Minibinder design against bacterial NADH dehydrogenase subunit E

The target is subunit E of a bacterial NADH dehydrogenase, or possibly one domain of it.

Target sequence: MNISVCIGSSCHLKGSYDIINVFKRMIAQNQLAEQVNLSASFCLGKCQQGVAVRIDDEIVTGVNPENAEEIFREKVMKELQ

The starting design is a 67-residue minibinder: SPNYSPKAIAKADELIQIARDAKKNGGEFSLMEVFKSIEDDADPDVPGFDDQADDLHMKRAMAIAAS

In silico complex, binder last:
Amino acid sequence: MNISVCIGSSCHLKGSYDIINVFKRMIAQNQLAEQVNLSASFCLGKCQQGVAVRIDDEIVTGVNPENAEEIFREKVMKELQ
Amino acid sequence: SPNYSPKAIAKADELIQIARDAKKNGGEFSLMEVFKSIEDDADPDVPGFDDQADDLHMKRAMAIAAS
């Protein structure tokens, strides 16, 4: 499973670094390092409402530090079950 | 900048080329490779090395994204 977090200038201001740290911690805590590939993307103007995160073929918008854990549980962990 | 150790600064300087190359070549780089590289160079004599190297690298990568 491939996760890409936008780090473009708009996404940087909306907390992409904090989101990456949440995902990094959840990958480590749930022992998903062999199942999940986490990447940073230079998103080009797609982050109007929160941070854009690509999970395989799905783009999830409106991601922020406050909802990142729930998004990871719902979109990543649930899919790996 | 915060008081980063010289070793963390040197590591972030090494890693920034990954972000520069990614911007040229497709707009994406593996964070798992970055984390592994930092972990492989971890020094128990430098407290907080991993966190400092990661923090500085990501701030610089985001600065590249803004340029």

The site centres on a target strand running through Leu38, Ser39, Ala40 and Ser41, flanked by a helix carrying Tyr17, Ile20 and Lys24 and by loops carrying Ile7 and Phe42. The binder meets it with three helices and a short strand, making backbone hydrogen bonds to the target's Leu38, Ala40 and Phe42. Each round makes one swap in the running best, which is initially the starting design. All structures here are modelled, and the effects on binding are computed estimates that no experiment has tested.

Round 1. Binder Ile64, in the third helix, rests against target Phe42 and is swapped to Leu. Predicted affinity matches the running best, so the swap is not kept. Leu64 lies against the same ring. The two side chains are equal in size and similarly hydrophobic, and this contact seems indifferent to where the chain branches.

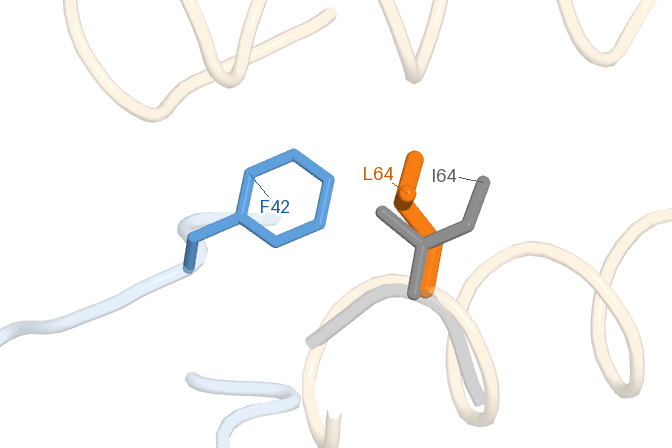
Ile64 to Leu beside target Phe42, with the old side chain in gray, the new one in orange and target residues in blue. Here and below, any dashes link polar atoms that lie close in one sampled model; the discussion ignores those that don't recur across predictions.

Round 2. Glu28, on the binder's strand, touches target Ser41, hydrogen bonds to Ser4 and forms a salt bridge with Arg54. Swapping it to Asp gives parity in predicted affinity, and Glu stays. Asp28 keeps those contacts, adds a hydrogen bond to Ser41 and touches Ala40, but binder Gly27 loses its backbone bonds to Ser41 and Phe42. The gains and losses may cancel.

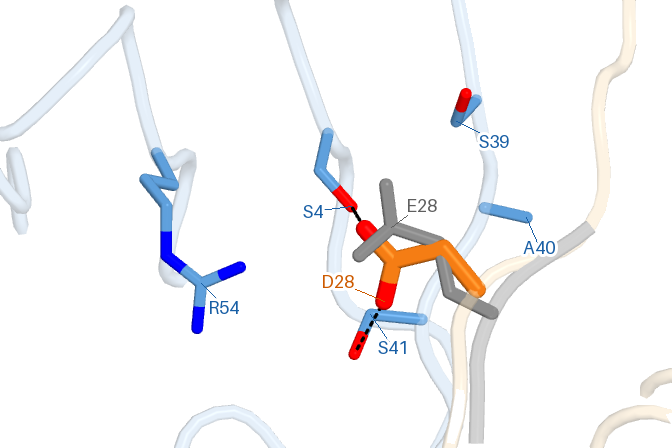
Glu28 to Asp, with target Ser4, Ser39, Ala40, Ser41 and Arg54.

Round 3. Binder Met58 to Glu alters a third-helix residue lying against target Tyr17. This binder is predicted to bind as strongly as the running best, which stands. Glu58 still touches Tyr17, with small contact shifts elsewhere. The position is probably exposed enough for the charge to stay in water while the carbon stem meets the ring.

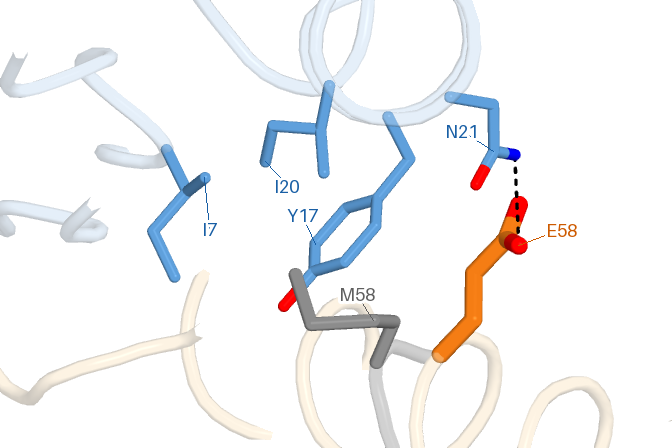
Met58 to Glu, with target Ile7, Tyr17, Ile20 and Asn21.

Round 4. If binder Ile64, the neighbour of target Phe42, is swapped to Met, binding is expected to stay flat. Ile is retained. Met64 reaches Phe42 too, although binder Glu28 loses its hydrogen bond to target Ser4. With Ile, Leu and Met performing alike, the ring appears to need no particular shape from a hydrophobic partner here.

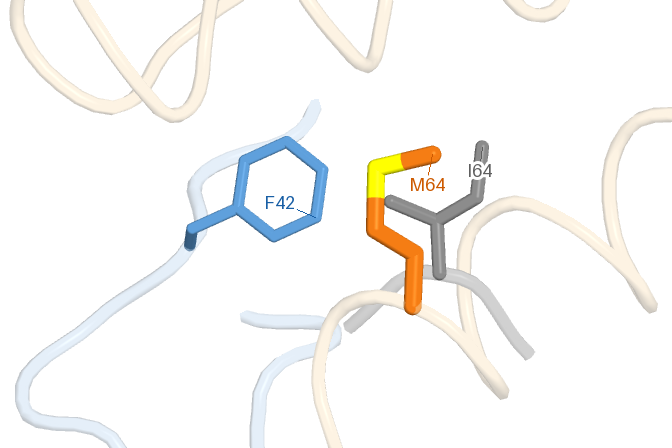
Ile64 to Met beside target Phe42.

Round 5. Binder Phe35, in the second helix, leans on target Lys24 and is cut back to Ala. Predicted affinity is level with the running best, and Phe stays. Ala35 makes no lasting contact with the target. Binder Ser30 gains a hydrogen bond to target Asn37, while binder Met32 loses its backbone bond to target Leu38. The Phe ring apparently contributes little, or these shifts mask its loss.

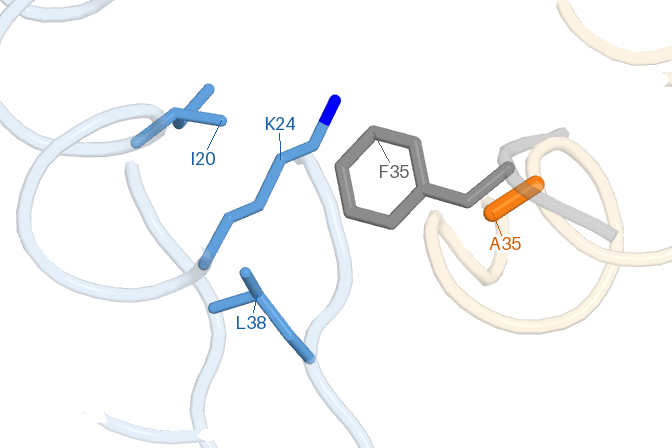
Phe35 to Ala, with target Ile20, Lys24 and Leu38.

Round 6. Binder Lys23 to Arg changes a first-helix residue that lies against target Phe42. The result is parity in predicted affinity, so the swap is dropped. Arg23 makes the same contact. Both side chains offer a long carbon stem and a positive tip, either of which can sit well against an aromatic ring.

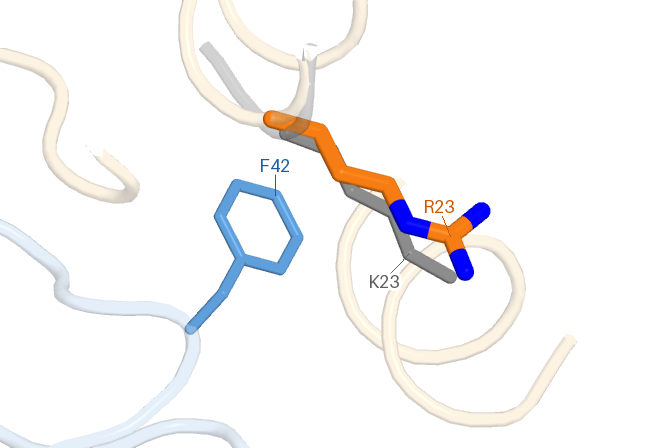
Lys23 to Arg beside target Phe42.

Round 7. Binder Met62, in the third helix, touches target Ile7, Ser16 and Tyr17 and is swapped to Thr. This binder is computed to bind as strongly as the running best, which carries on unchanged. Thr62 keeps Ile7 and trades Ser16 and Tyr17 for Leu13. The new hydrophobic contact may make up for its shorter reach.

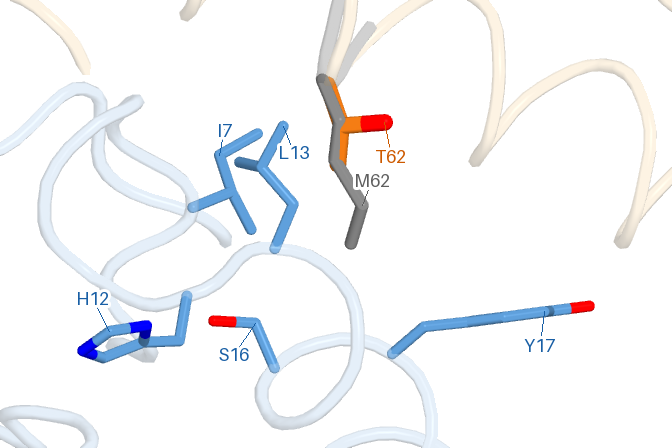
Met62 to Thr, with target Ile7, His12, Leu13, Ser16 and Tyr17.

Round 8. Binder Ala66, near the end of the third helix, only grazes target Ser9. If it becomes Glu, binding is expected to stay flat, and the swap is not adopted. Glu66 finds no consistent partner on the target. It probably faces water, where a charge costs little and earns little.

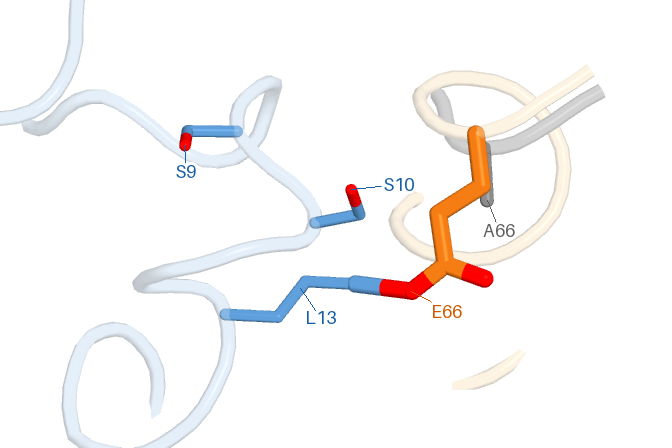
Ala66 to Glu, with target Ser9, Ser10 and Leu13.

Round 9. Binder Val46, a loop residue lying clear of the target, is swapped to Ile. Predicted affinity matches the running best, and Val stays. Ile46 is also out of reach, so its extra carbon has no target surface to cover. Elsewhere, binder Ala22 meets target Phe42 and binder Gly27 loses its bond to target Ser41.

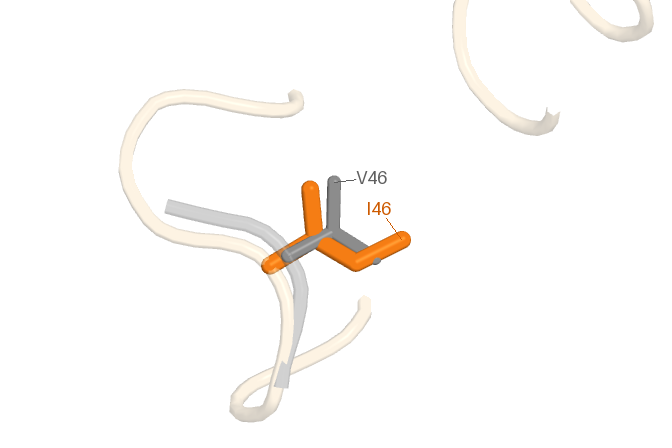
Val46 to Ile, with no target residue near enough to be drawn.

Round 10. Binder Met58 to Trp puts a large ring system at the position touching target Tyr17. It yields parity in predicted affinity and is not kept. Trp58 spreads over target Ile7, Ser16, Tyr17 and Ile20, but binder Met62 loses Ser16 and Tyr17. The ring seems partly to take over surface that its neighbour already covered.

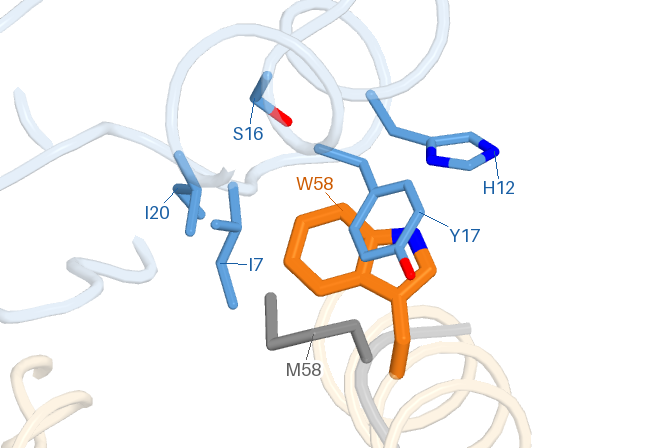
Met58 to Trp, with target Ile7, His12, Ser16, Tyr17 and Ile20.

Round 11. Binder Ala65, in the third helix, sits against target Gly8 and Phe42 and is swapped to Met. This binder is predicted to bind more weakly than the running best, so Ala stays. Met65 touches target Ile7, Ser41 and Phe42, while binder Lys23 and Ile64 both lose Phe42. The longer side chain probably crowds a space suited to a methyl group and displaces the ring's other partners.

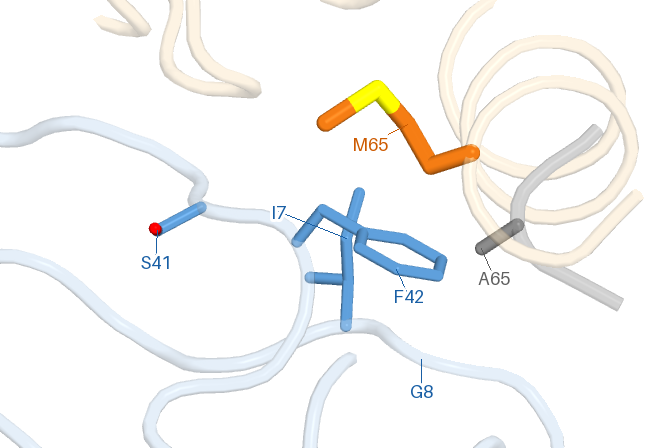
Ala65 to Met, with target Ile7, Gly8, Ser41 and Phe42.

Round 12. If binder Phe35, which leans on target Lys24, is swapped to Trp, binding is expected to go up. This variant becomes the running best. Trp35 keeps Lys24 and also reaches target Ile20 and Leu38, and binder Ser30 gains a hydrogen bond to target Asn37. That bond also appears with Ala35, without a net benefit, so the likelier cause is the larger ring covering hydrophobic surface that both Phe and Ala miss.

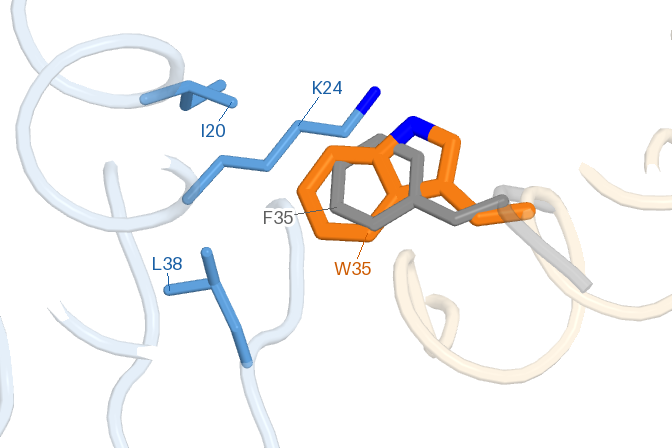
Phe35 to Trp, with target Ile20, Lys24 and Leu38.

Round 13. Binder Ala61, in the third helix, just brushes target Ile7 and Phe42 and is swapped to Leu. Predicted affinity rises, and Leu61 joins Trp35 in the running best. Leu61 settles against Ile7, plausibly filling a hydrophobic gap. Binder Phe29 gains a backbone hydrogen bond to target Ser39, and binder Ala65 reaches target Leu13. These gains apparently outweigh the lost contacts of binder Gly27, Asp55 and Met62 with target Ser41, Tyr17 and Ile7, respectively.

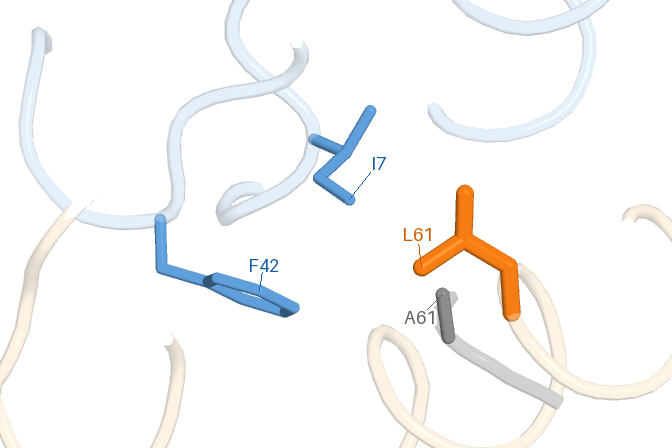
Ala61 to Leu, with target Ile7 and Phe42.

Round 14. Binder Leu61 to Glu replaces the residue now resting on target Ile7. The swap brings a large loss in predicted affinity, and Leu stays. Glu61 hydrogen bonds to target Tyr17 but gives up Ile7. Binder Phe29 picks up Ile7 and loses its bond to target Ser39, while binder Ala65 loses Ile7. One hydrogen bond probably cannot repay the cost of taking a charge out of water into a hydrophobic spot.

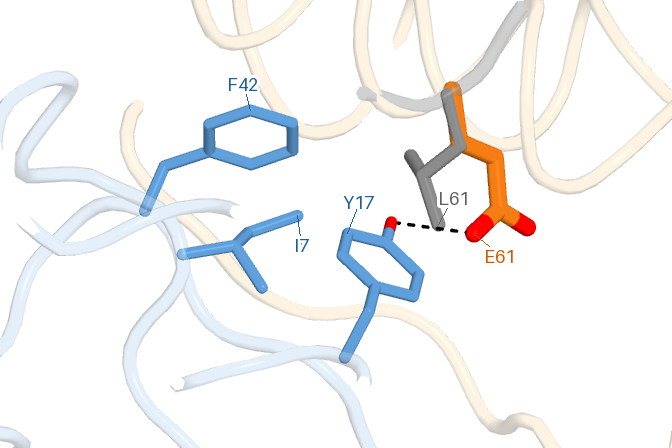
Leu61 to Glu, with target Ile7, Tyr17 and Phe42.

Round 15. Binder Ala22, in the first helix, touches target Phe42 in the running best and is swapped to Gln. This binder is predicted to bind about as strongly, so Ala is retained. Gln22 keeps the contact, and binder Ala19 also meets the ring. A flexible, polar side chain can perhaps turn toward water without disturbing its neighbours.

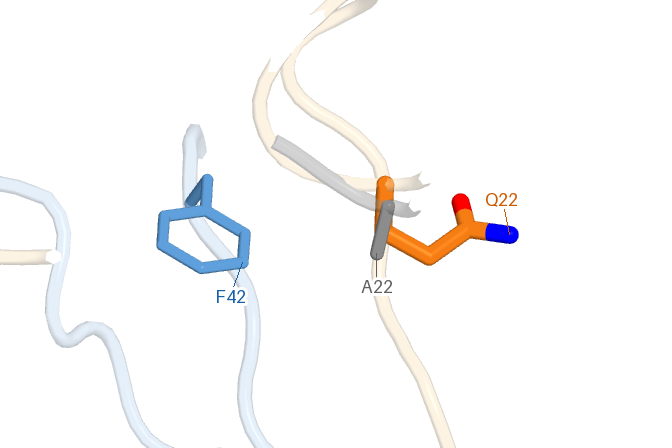
Ala22 to Gln beside target Phe42.

Round 16. Binder Asp54 forms a salt bridge from the third helix to target Lys24. If it is swapped to Thr, binding is expected to go up, and the running best now carries Thr54 along with Trp35 and Leu61. Thr54 only skims Lys24, and no new contacts appear, so the contacts do not explain the gain. Exposed salt bridges are often worth little, since water serves both charges well.

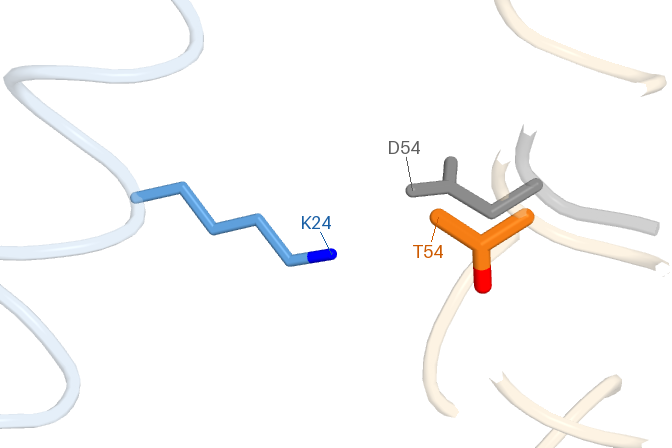
Asp54 to Thr beside target Lys24.

Round 17. Ser30, on the binder's strand, hydrogen bonds to target Asn37 and is swapped to Pro. Predicted affinity falls far below the running best, and Ser stays. Pro30 loses that bond and makes only glancing contact with target Leu38 and Ser39. The adjacent binder Phe29 loses its backbone bond to Ser39 and its packing against Ala40 and Phe42, and a few contacts gained elsewhere do not compensate. Proline's ring restricts the backbone and probably distorts the strand where it pairs with the target.

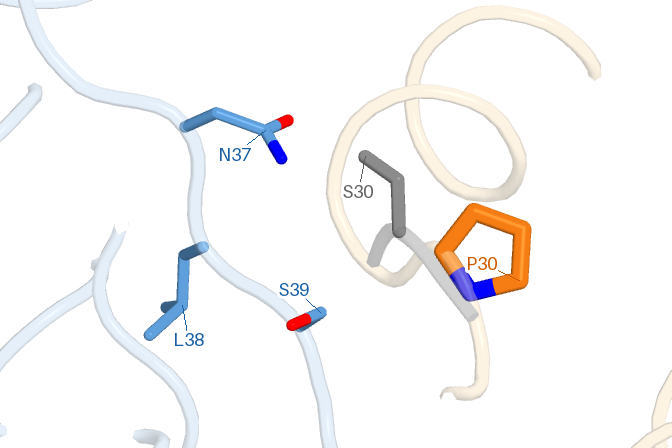
Ser30 to Pro, with target Asn37, Leu38 and Ser39.

Round 18. Binder Ala22 to Leu enlarges a residue touching target Phe42. The result is a loss in predicted affinity, and the swap is discarded. Leu22 still meets the ring, but binder Phe29 loses Phe42 and binder Ala65 loses target Leu13. Since Gln is tolerated, size alone is an unlikely cause. Branched, hydrophobic Leu may press inward and compete with Phe29 for the ring.

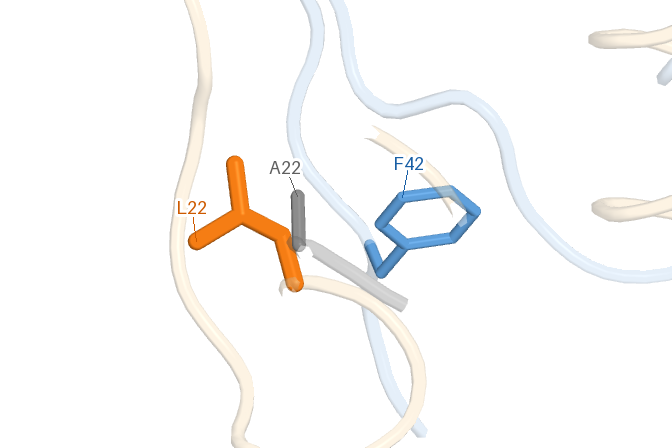
Ala22 to Leu beside target Phe42.

The best design overall carries three swaps: Phe35 to Trp, Ala61 to Leu and Asp54 to Thr. It is predicted to bind far more strongly than the starting design, and its interface is modelled with confidence.

Final sequence: SPNYSPKAIAKADELIQIARDAKKNGGEFSLMEVWKSIEDDADPDVPGFDDQATDLHMKRLMAIAAS

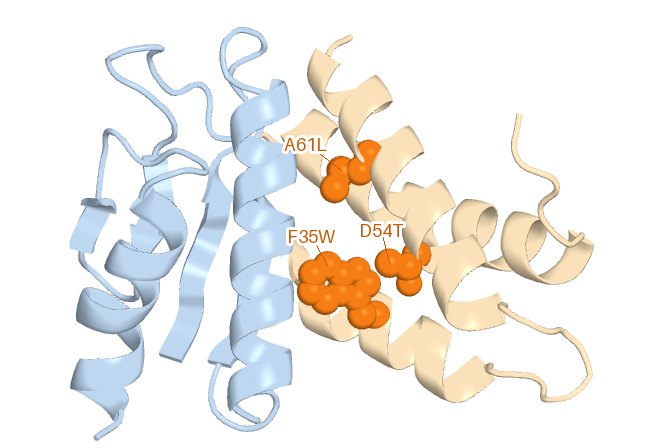
The final complex, with the target in pale blue, the binder in pale orange and the side chains that differ from the start as orange spheres.

The predictions favor a binder that pairs its backbone with the target's strand and covers the hydrophobic surface on either side. Binder Gly27, Phe29, Leu31 and Met32 supply the backbone bonds, and the last three add hydrophobic packing, though none of the four is itself varied. Alongside them, binder Ser30 bonds to target Asn37, and an acidic residue at position 28, Glu or Asp, meets target Arg54.

The favored side chains are a large aromatic, Trp, at binder position 35 to span target Ile20, Lys24 and Leu38, and a hydrophobic Leu at 61 against target Ile7. Neutral Thr is preferred to Asp at 54, for unclear reasons. Binder positions 23, 58, 62 and 64 touch the target but accept the alternatives tried, as do the more distant 46 and 66.

The predictions most strongly disfavor Pro at binder position 30 and a negative charge at 61. They also argue against crowding target Phe42: Ala fares better than Met at binder position 65, and Ala or Gln better than Leu at 22. Added bulk appears to help where it reaches uncovered hydrophobic surface, and to gain nothing, or do harm, where it mainly displaces a neighbour's contacts.